Nanobody variants against 7,8-dihydroneopterin aldolase

A binder at this site on bacterial 7,8-dihydroneopterin aldolase must deal with a largely helical surface where nonpolar side chains lie among lysines and glutamates. Covering nonpolar surface is generally favorable, but taking water away from a charge is costly, and here the two are side by side.

The target sequence: MDKLIIKGLRFHGLHGVFEQEKITGNLFEVDLAFTLSLQKAGETDDLTETVDYAKARSFVEEIIKSSPMNLIETISLKIGEALFHEFEPDLLEVKVRKLNPPMDGETEYSEVTMQWPR

The starting nanobody (VHH): EVQLVESGGGVVQPGGSLRLSCAASGFISDILAMYWYRQAAGIERELIARIFGYGNTDYVDSVKGRFTISRDNSENTMYLQMNSLRAEDTGLYYCAKLHFPPGSVSLEKIWGQGTLVTVSS

This is the structural model for those sequences.
Amino acid sequence: MDKLIIKGLRFHGLHGVFEQEKITGNLFEVDLAFTLSLQKAGETDDLTETVDYAKARSFVEEIIKSSPMNLIETISLKIGEALFHEFEPDLLEVKVRKLNPPMDGETEYSEVTMQWPR
Amino acid sequence: EVQLVESGGGVVQPGGSLRLSCAASGFISDILAMYWYRQAAGIERELIARIFGYGNTDYVDSVKGRFTISRDNSENTMYLQMNSLRAEDTGLYYCAKLHFPPGSVSLEKIWGQGTLVTVSS
């Protein structure tokens, strides 16, 4: 079972439950894992037979740069819906991290992991 | 409720140019991508060009270098500049937009009704 992983996509977005987060924003980081056969892409050396990194990145960027959302669960759900629709992999795993979230103490990030199909 | 309307189609000689426009009847939020498709008689509709939110574009080989997809600053209007037209470019041209409706996590693709392009000598 072949996998294609795009790790560490970082974008600034105006998401969070606090009003200040919707004004100044947070830094978000996204990992994507696509499960699909890579045999034909490898045999043909053809970008159309695999997941195009630039297209996947564009969907993630557009969603994170869109209208404010409260929860990273919502961000992850939208990313997964868009990418699963566009690339039709056998499986898709989406991880979304909010880096240095505004909470008491030192927390490096909060993260959700969501999977497709659902 | 929101509909896309294409315009700019017509009859043109080989080697000529046309510019197609795609306008929405209302506001469309959170657009992820915009597309042009074409449909020749007796053939399934084919994707020929797309543009993503930050300007990345993608074309099928048969139009690459001749067609240019673009959008205005508001992302409400999309264009297809078609140069060096050939007889095989004849067909109905459709625009489409992919978005999340307000308050929804479900994708929606909105289609236009098509504009006819005829390339003949």

Nothing here is measured: all structures and outcomes come from computational prediction. Numbering runs sequentially along each chain and follows no antibody scheme. Each variant is compared with the reference, the best design so far, which at first is the starting nanobody.

1. S104Y replaces a CDR3 serine that only grazes target K78. When you put it into the binder, predicted affinity holds, and the reference stays. The tyrosine also just brushes K78. Elsewhere, binder Y54 gains a backbone hydrogen bond to target E62, while binder F52 loses contact with target K55. The added ring apparently finds little to pack against.

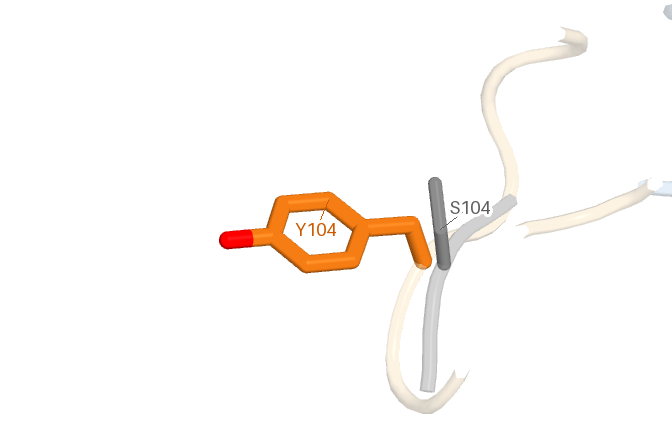
Close-up of S104Y, with the old side chain gray and the new one orange; target residues, blue in the close-ups, are too distant to be drawn here. These views use one predicted model apiece and draw its polar contacts as dashes; the description keeps to bonds found in a majority of the models.

2. Y54S and L98I come together. In CDR2, Y54 lies against target E61, E62 and K65; in CDR3, L98 touches target F59 and H85. Owing to the pair, the modelled complex strengthens, and this variant becomes the reference. S54 makes a backbone hydrogen bond to target S58, I98 keeps only F59, and binder L32 loses target E62. Neither mutation is tested alone, so the credit cannot be divided.

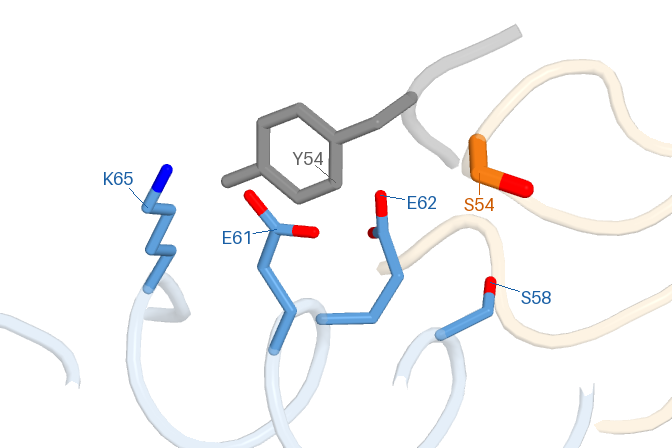
Y54S with target S58, E61, E62 and K65.

3. F100I removes a CDR3 ring that sits among target I63, K78, E81 and A82. The variant is predicted to be strongly affinity-lowering and is dropped. It cannot be placed reliably on the target, so its contacts are unknown. A smaller, branched side chain probably cannot fill the space that the flat ring occupies.

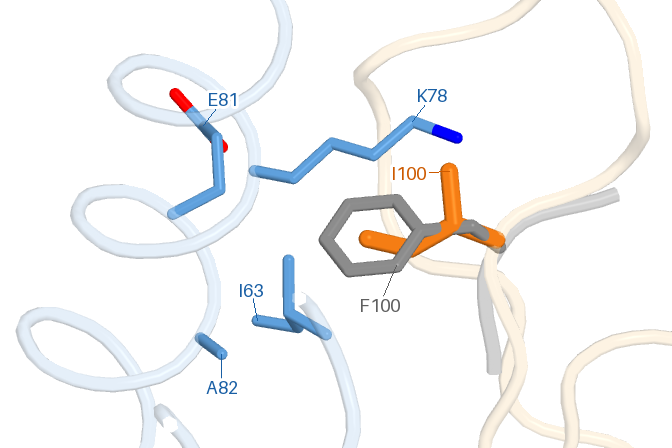
F100I with target I63, K78, E81 and A82.

4. S54T alters the CDR2 serine that has a backbone hydrogen bond to target S58, and S104E the CDR3 serine at the fringe of target K78. When you put both into the binder, predicted affinity falls, and neither is kept. T54 rests on target S58 and E61, E104 hardly reaches K78, and binder L32 regains target E62. Either mutation could be responsible, and the added contacts do not explain the loss.

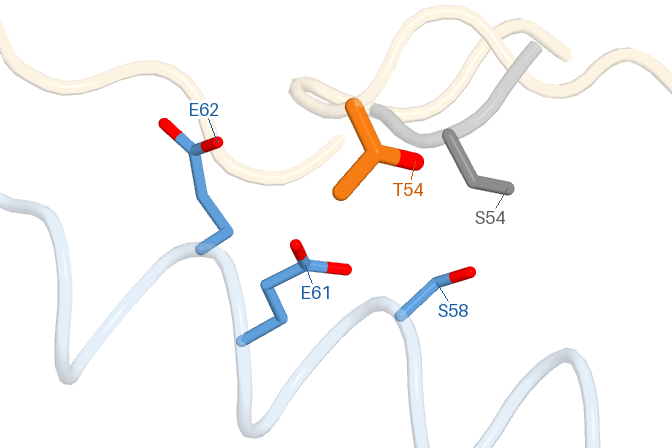
S54T with target S58, E61 and E62.

5. L107N puts an amide in place of a CDR3 leucine that leans on target H85. Owing to this mutation, the complex is predicted to weaken greatly, and leucine stays. No dependable binding arrangement emerges. Asparagine is roughly leucine's shape but polar, which suggests that nonpolar character matters here, either for covering the histidine or for supporting the loop.

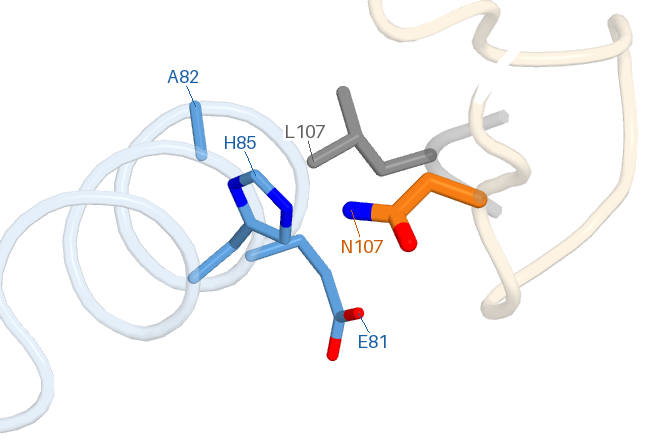
L107N, laid onto the reference's pose, with target E81, A82 and H85.

6. S104D adds a negative charge where the binder's serine skims target K78. The variant is computed to be affinity-lowering and is set aside. Aspartate remains at the margin of K78 and forms no salt bridge. The contacts give no clear reason for the loss, but they show that a nearby opposite charge does not guarantee an ion pair.

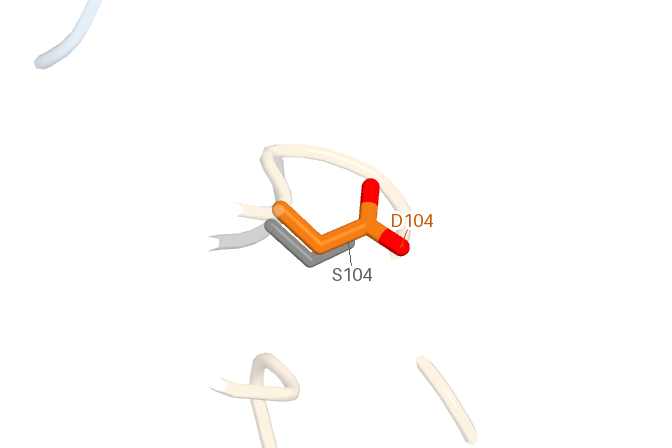
S104D, with no target residue near enough to be drawn.

7. S54Q lengthens the binder residue with a backbone hydrogen bond to target S58, while F100W enlarges the ring held by target I63, K78, E81 and A82. When you put both into the binder, predicted affinity falls sharply, so the reference stands. The modelled placement is too uncertain to give contacts. Tryptophan may be too bulky for this space, although the glutamine could also contribute.

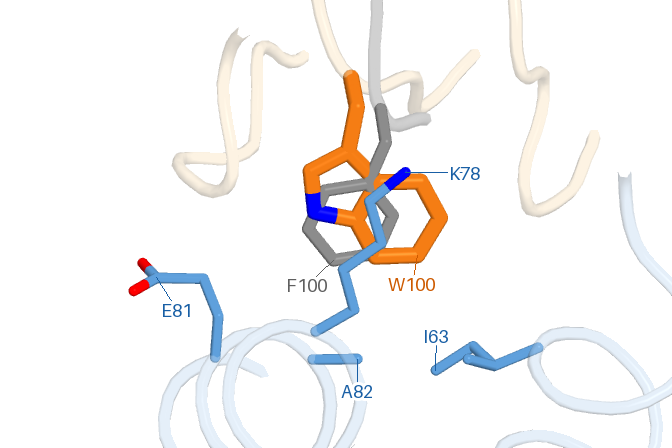
F100W with target I63, K78, E81 and A82.

8. L32I moves the branch point of a CDR1 side chain that touches target I63 in the reference. Owing to L32I, the modelled complex strengthens, giving a new reference. I32 lies against target F59 and E62. Binder D30 gains a hydrogen bond to target S67, binder G53 a backbone hydrogen bond to E62, and binder R50 a contact with target K55. Binder A33, Y35 and F52 lose their respective contacts with target F59, E86 and K55. The new shape seems to reseat the neighboring loops, so the benefit may be partly indirect.

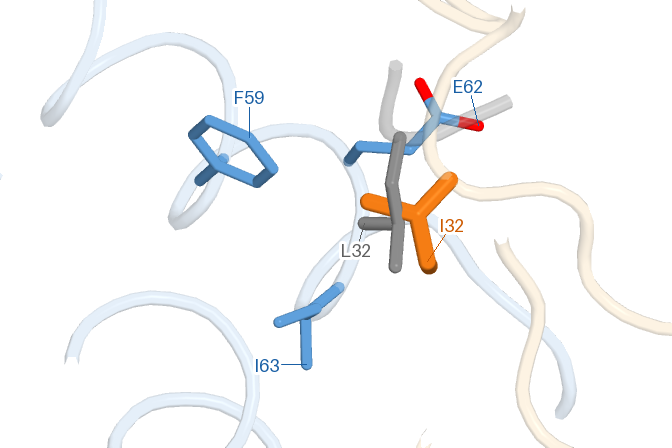
L32I with target F59, E62 and I63.

9. I98F introduces a ring where the CDR3 isoleucine meets target F59. The prediction classes this variant as affinity-lowering, and isoleucine is retained. F98 touches target H85 instead of F59, while binder Y35 regains its hydrogen bond to target E86 and binder D58 meets target K55. The ring may fit less well beside F59 than an aliphatic side chain does.

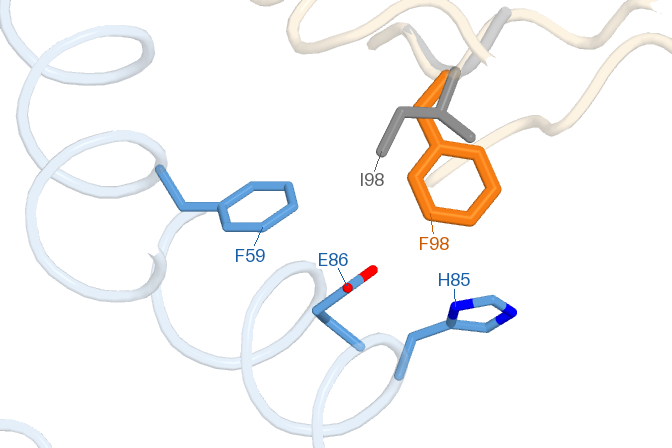
I98F with target F59, H85 and E86.

10. L107I swaps the binder leucine against target H85 for its isomer. When you make this swap, computed affinity falls, and the reference is unchanged. I107 touches target A82 as well as H85, so lost contact is not the explanation. Branching next to the backbone may suit the loop less well in this reference.

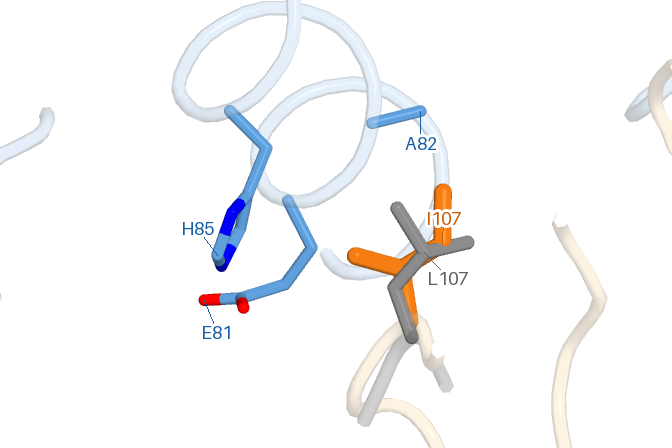
L107I with target E81, A82 and H85.

11. V105M lengthens a CDR3 side chain resting on target L77 and K78. Owing to V105M, the complex is expected to weaken, and valine stays. Methionine keeps both contacts and reaches target T74 too. Ordering its flexible chain plausibly costs more than the extra contact repays.

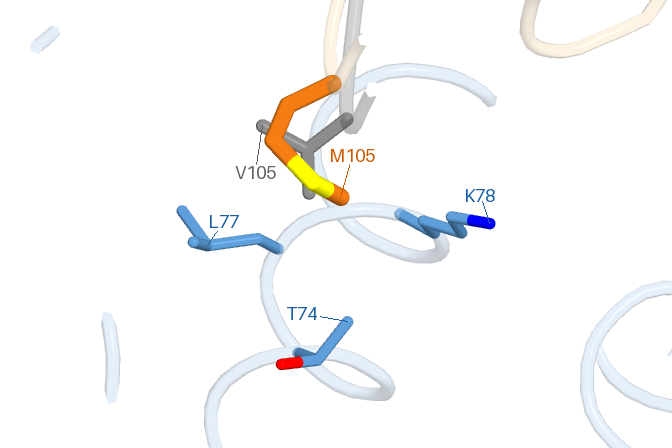
V105M with target T74, L77 and K78.

12. I31L changes a CDR1 residue that makes only glancing contact with target E62. The variant is predicted to be affinity-lowering and is not carried forward. Leucine is just as peripheral, so the contacts leave the result unexplained. An effect on the shape of CDR1 is possible.

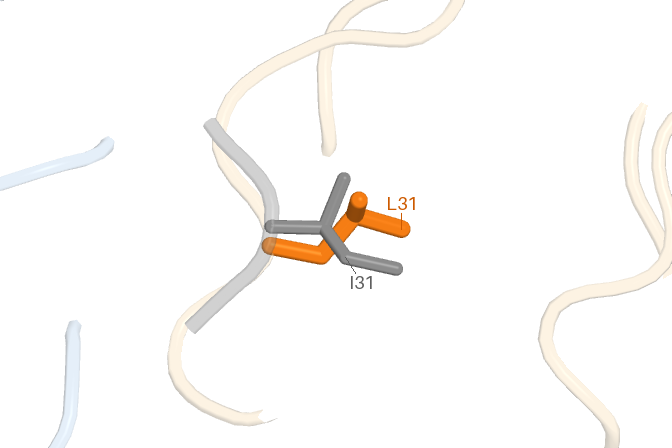
I31L, with no target residue near enough to be drawn.

13. L107V shortens the binder side chain that lies on target H85. When you put it into the binder, predicted affinity falls, and leucine remains. V107 still touches H85, and binder K109 now does too. As with isoleucine, the branched shape may fit this reference less well, though the contacts show no obvious defect.

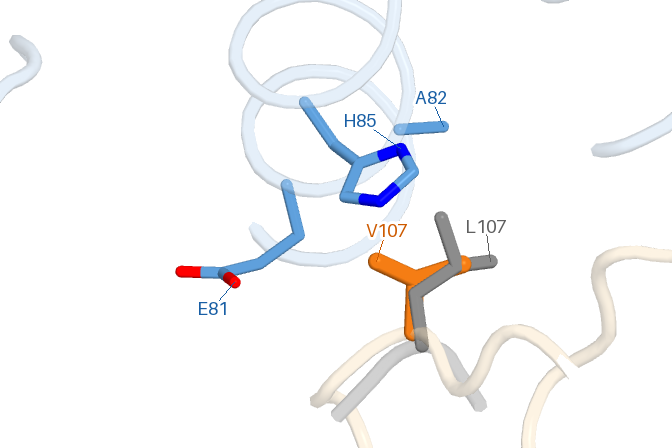
L107V with target E81, A82 and H85.

14. S54L replaces the CDR2 serine, whose backbone hydrogen bond now goes to target E62. Owing to S54L, the modelled complex strengthens, and the variant becomes the reference. L54 keeps that bond and adds packing against target E61, E62 and K65. Glutamate and lysine carry their charges at the ends of hydrocarbon stems, and leucine probably gains by covering those stems. The original tyrosine touches the same residues, but it is never compared directly with leucine.

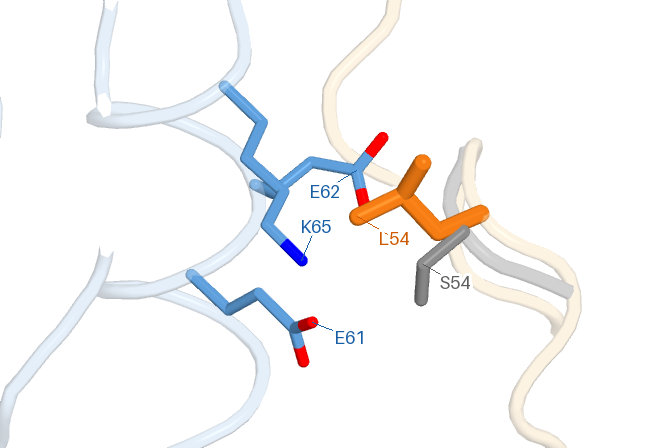
S54L with target E61, E62 and K65.

15. F100D puts a carboxylate in place of the binder ring lying against target I63, K78 and E81. The variant is computed to be strongly affinity-lowering and is discarded. No trustworthy structure of the complex results. Aspartate presumably gives up the ring's packing and brings a negative charge close to E81, with K78 unable to compensate.

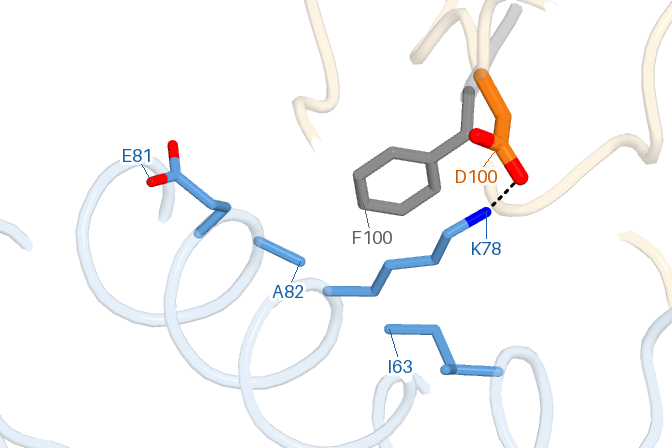
F100D with target I63, K78, E81 and A82.

16. L107V returns, now in a binder carrying L54, where L107 still contacts target H85. When you put it into this background, predicted affinity holds, and the reference keeps leucine. V107 touches target E81, A82 and H85. Binder Y35 gains a hydrogen bond to target E86 and binder I98 a contact with target F59, while binder D30 loses its bond to target S67 and binder F100 its contact with E81. These shifts may cancel. Comparison with variant 13 suggests that the cost of valine depends on the rest of the binder.

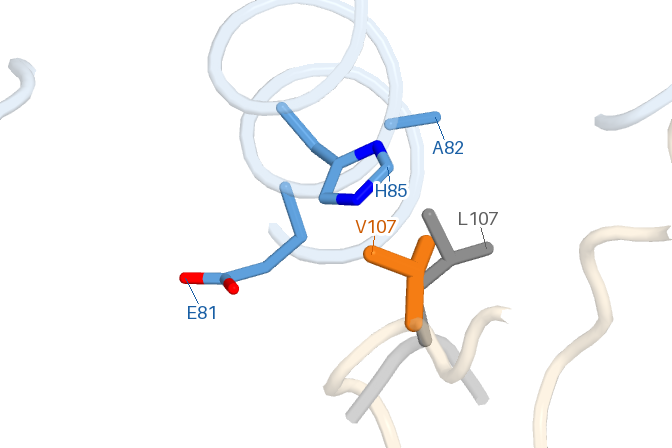
L107V with target E81, A82 and H85.

17. G53N adds a side chain to a CDR2 glycine that makes a backbone hydrogen bond to target E62. Owing to G53N, the complex is predicted to strengthen, and this is the new reference. N53 preserves the bond, and its neighbor F52 now also lies against E62. Since the amide shows no target contact of its own, it may help by restraining a loop that glycine leaves flexible.

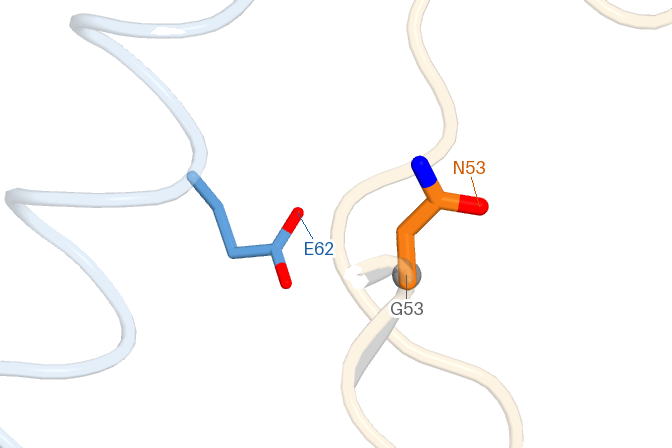
G53N with target E62.

18. D58E extends an acidic CDR2 side chain in contact with target K55. The variant is predicted to be affinity-preserving, and the reference retains aspartate. E58 still touches K55, and binder R50 comes into contact with it too. Both acids appear to serve about equally well.

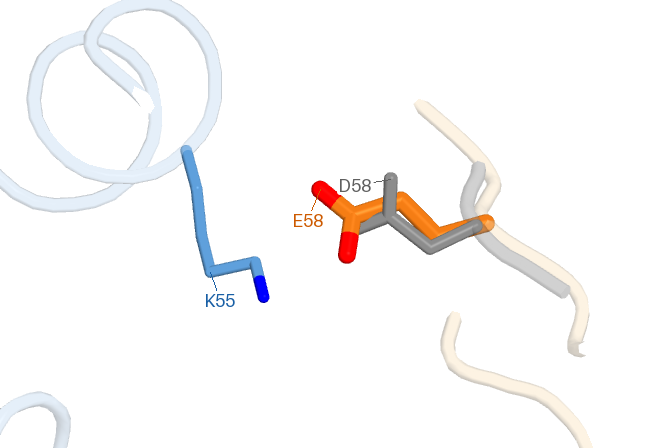
D58E with target K55.

The best design overall is variant 17, which is predicted to bind far better than the starting nanobody and differs from it by L32I, G53N, Y54L and L98I.

Its sequence: EVQLVESGGGVVQPGGSLRLSCAASGFISDIIAMYWYRQAAGIERELIARIFNLGNTDYVDSVKGRFTISRDNSENTMYLQMNSLRAEDTGLYYCAKIHFPPGSVSLEKIWGQGTLVTVSS

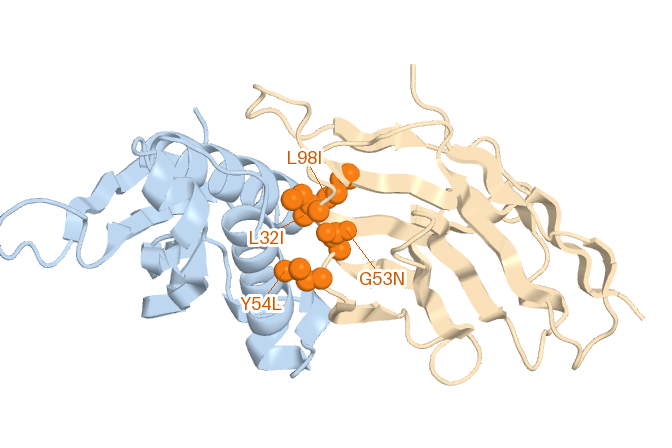
The whole final complex, with the target pale blue, the binder pale orange and the side chains that differ from the start as orange spheres.

The predictions favor a binder that lays closely fitting nonpolar side chains across the target's helices. In the final complex, which is modelled with confidence, binder F100 covers target I63 and K78, and binder V105 covers target L77 and K78. Binder I32 and F52 meet target F59 and E62, and binder L54 lies along target E61, E62 and K65. Polar contacts complete the interface: binder D30 and N56 hydrogen-bond to target S67 and S58, binder N53 and L54 make backbone hydrogen bonds to E62, and binder R50 forms a salt bridge with target E86.

Among the binder side chains tried, the predictions favor phenylalanine at 100, isoleucine at 31 and 32, asparagine at 53, leucine at 54, an aliphatic residue at 98 and compact valine at 105. Leucine is the safest choice at 107, although it is not among the final design's main contacts, and either acid serves at 58. The predictions argue against aspartate at 104 and added bulk at 98 or 105, and most strongly against replacing F100 or putting polar asparagine at 107.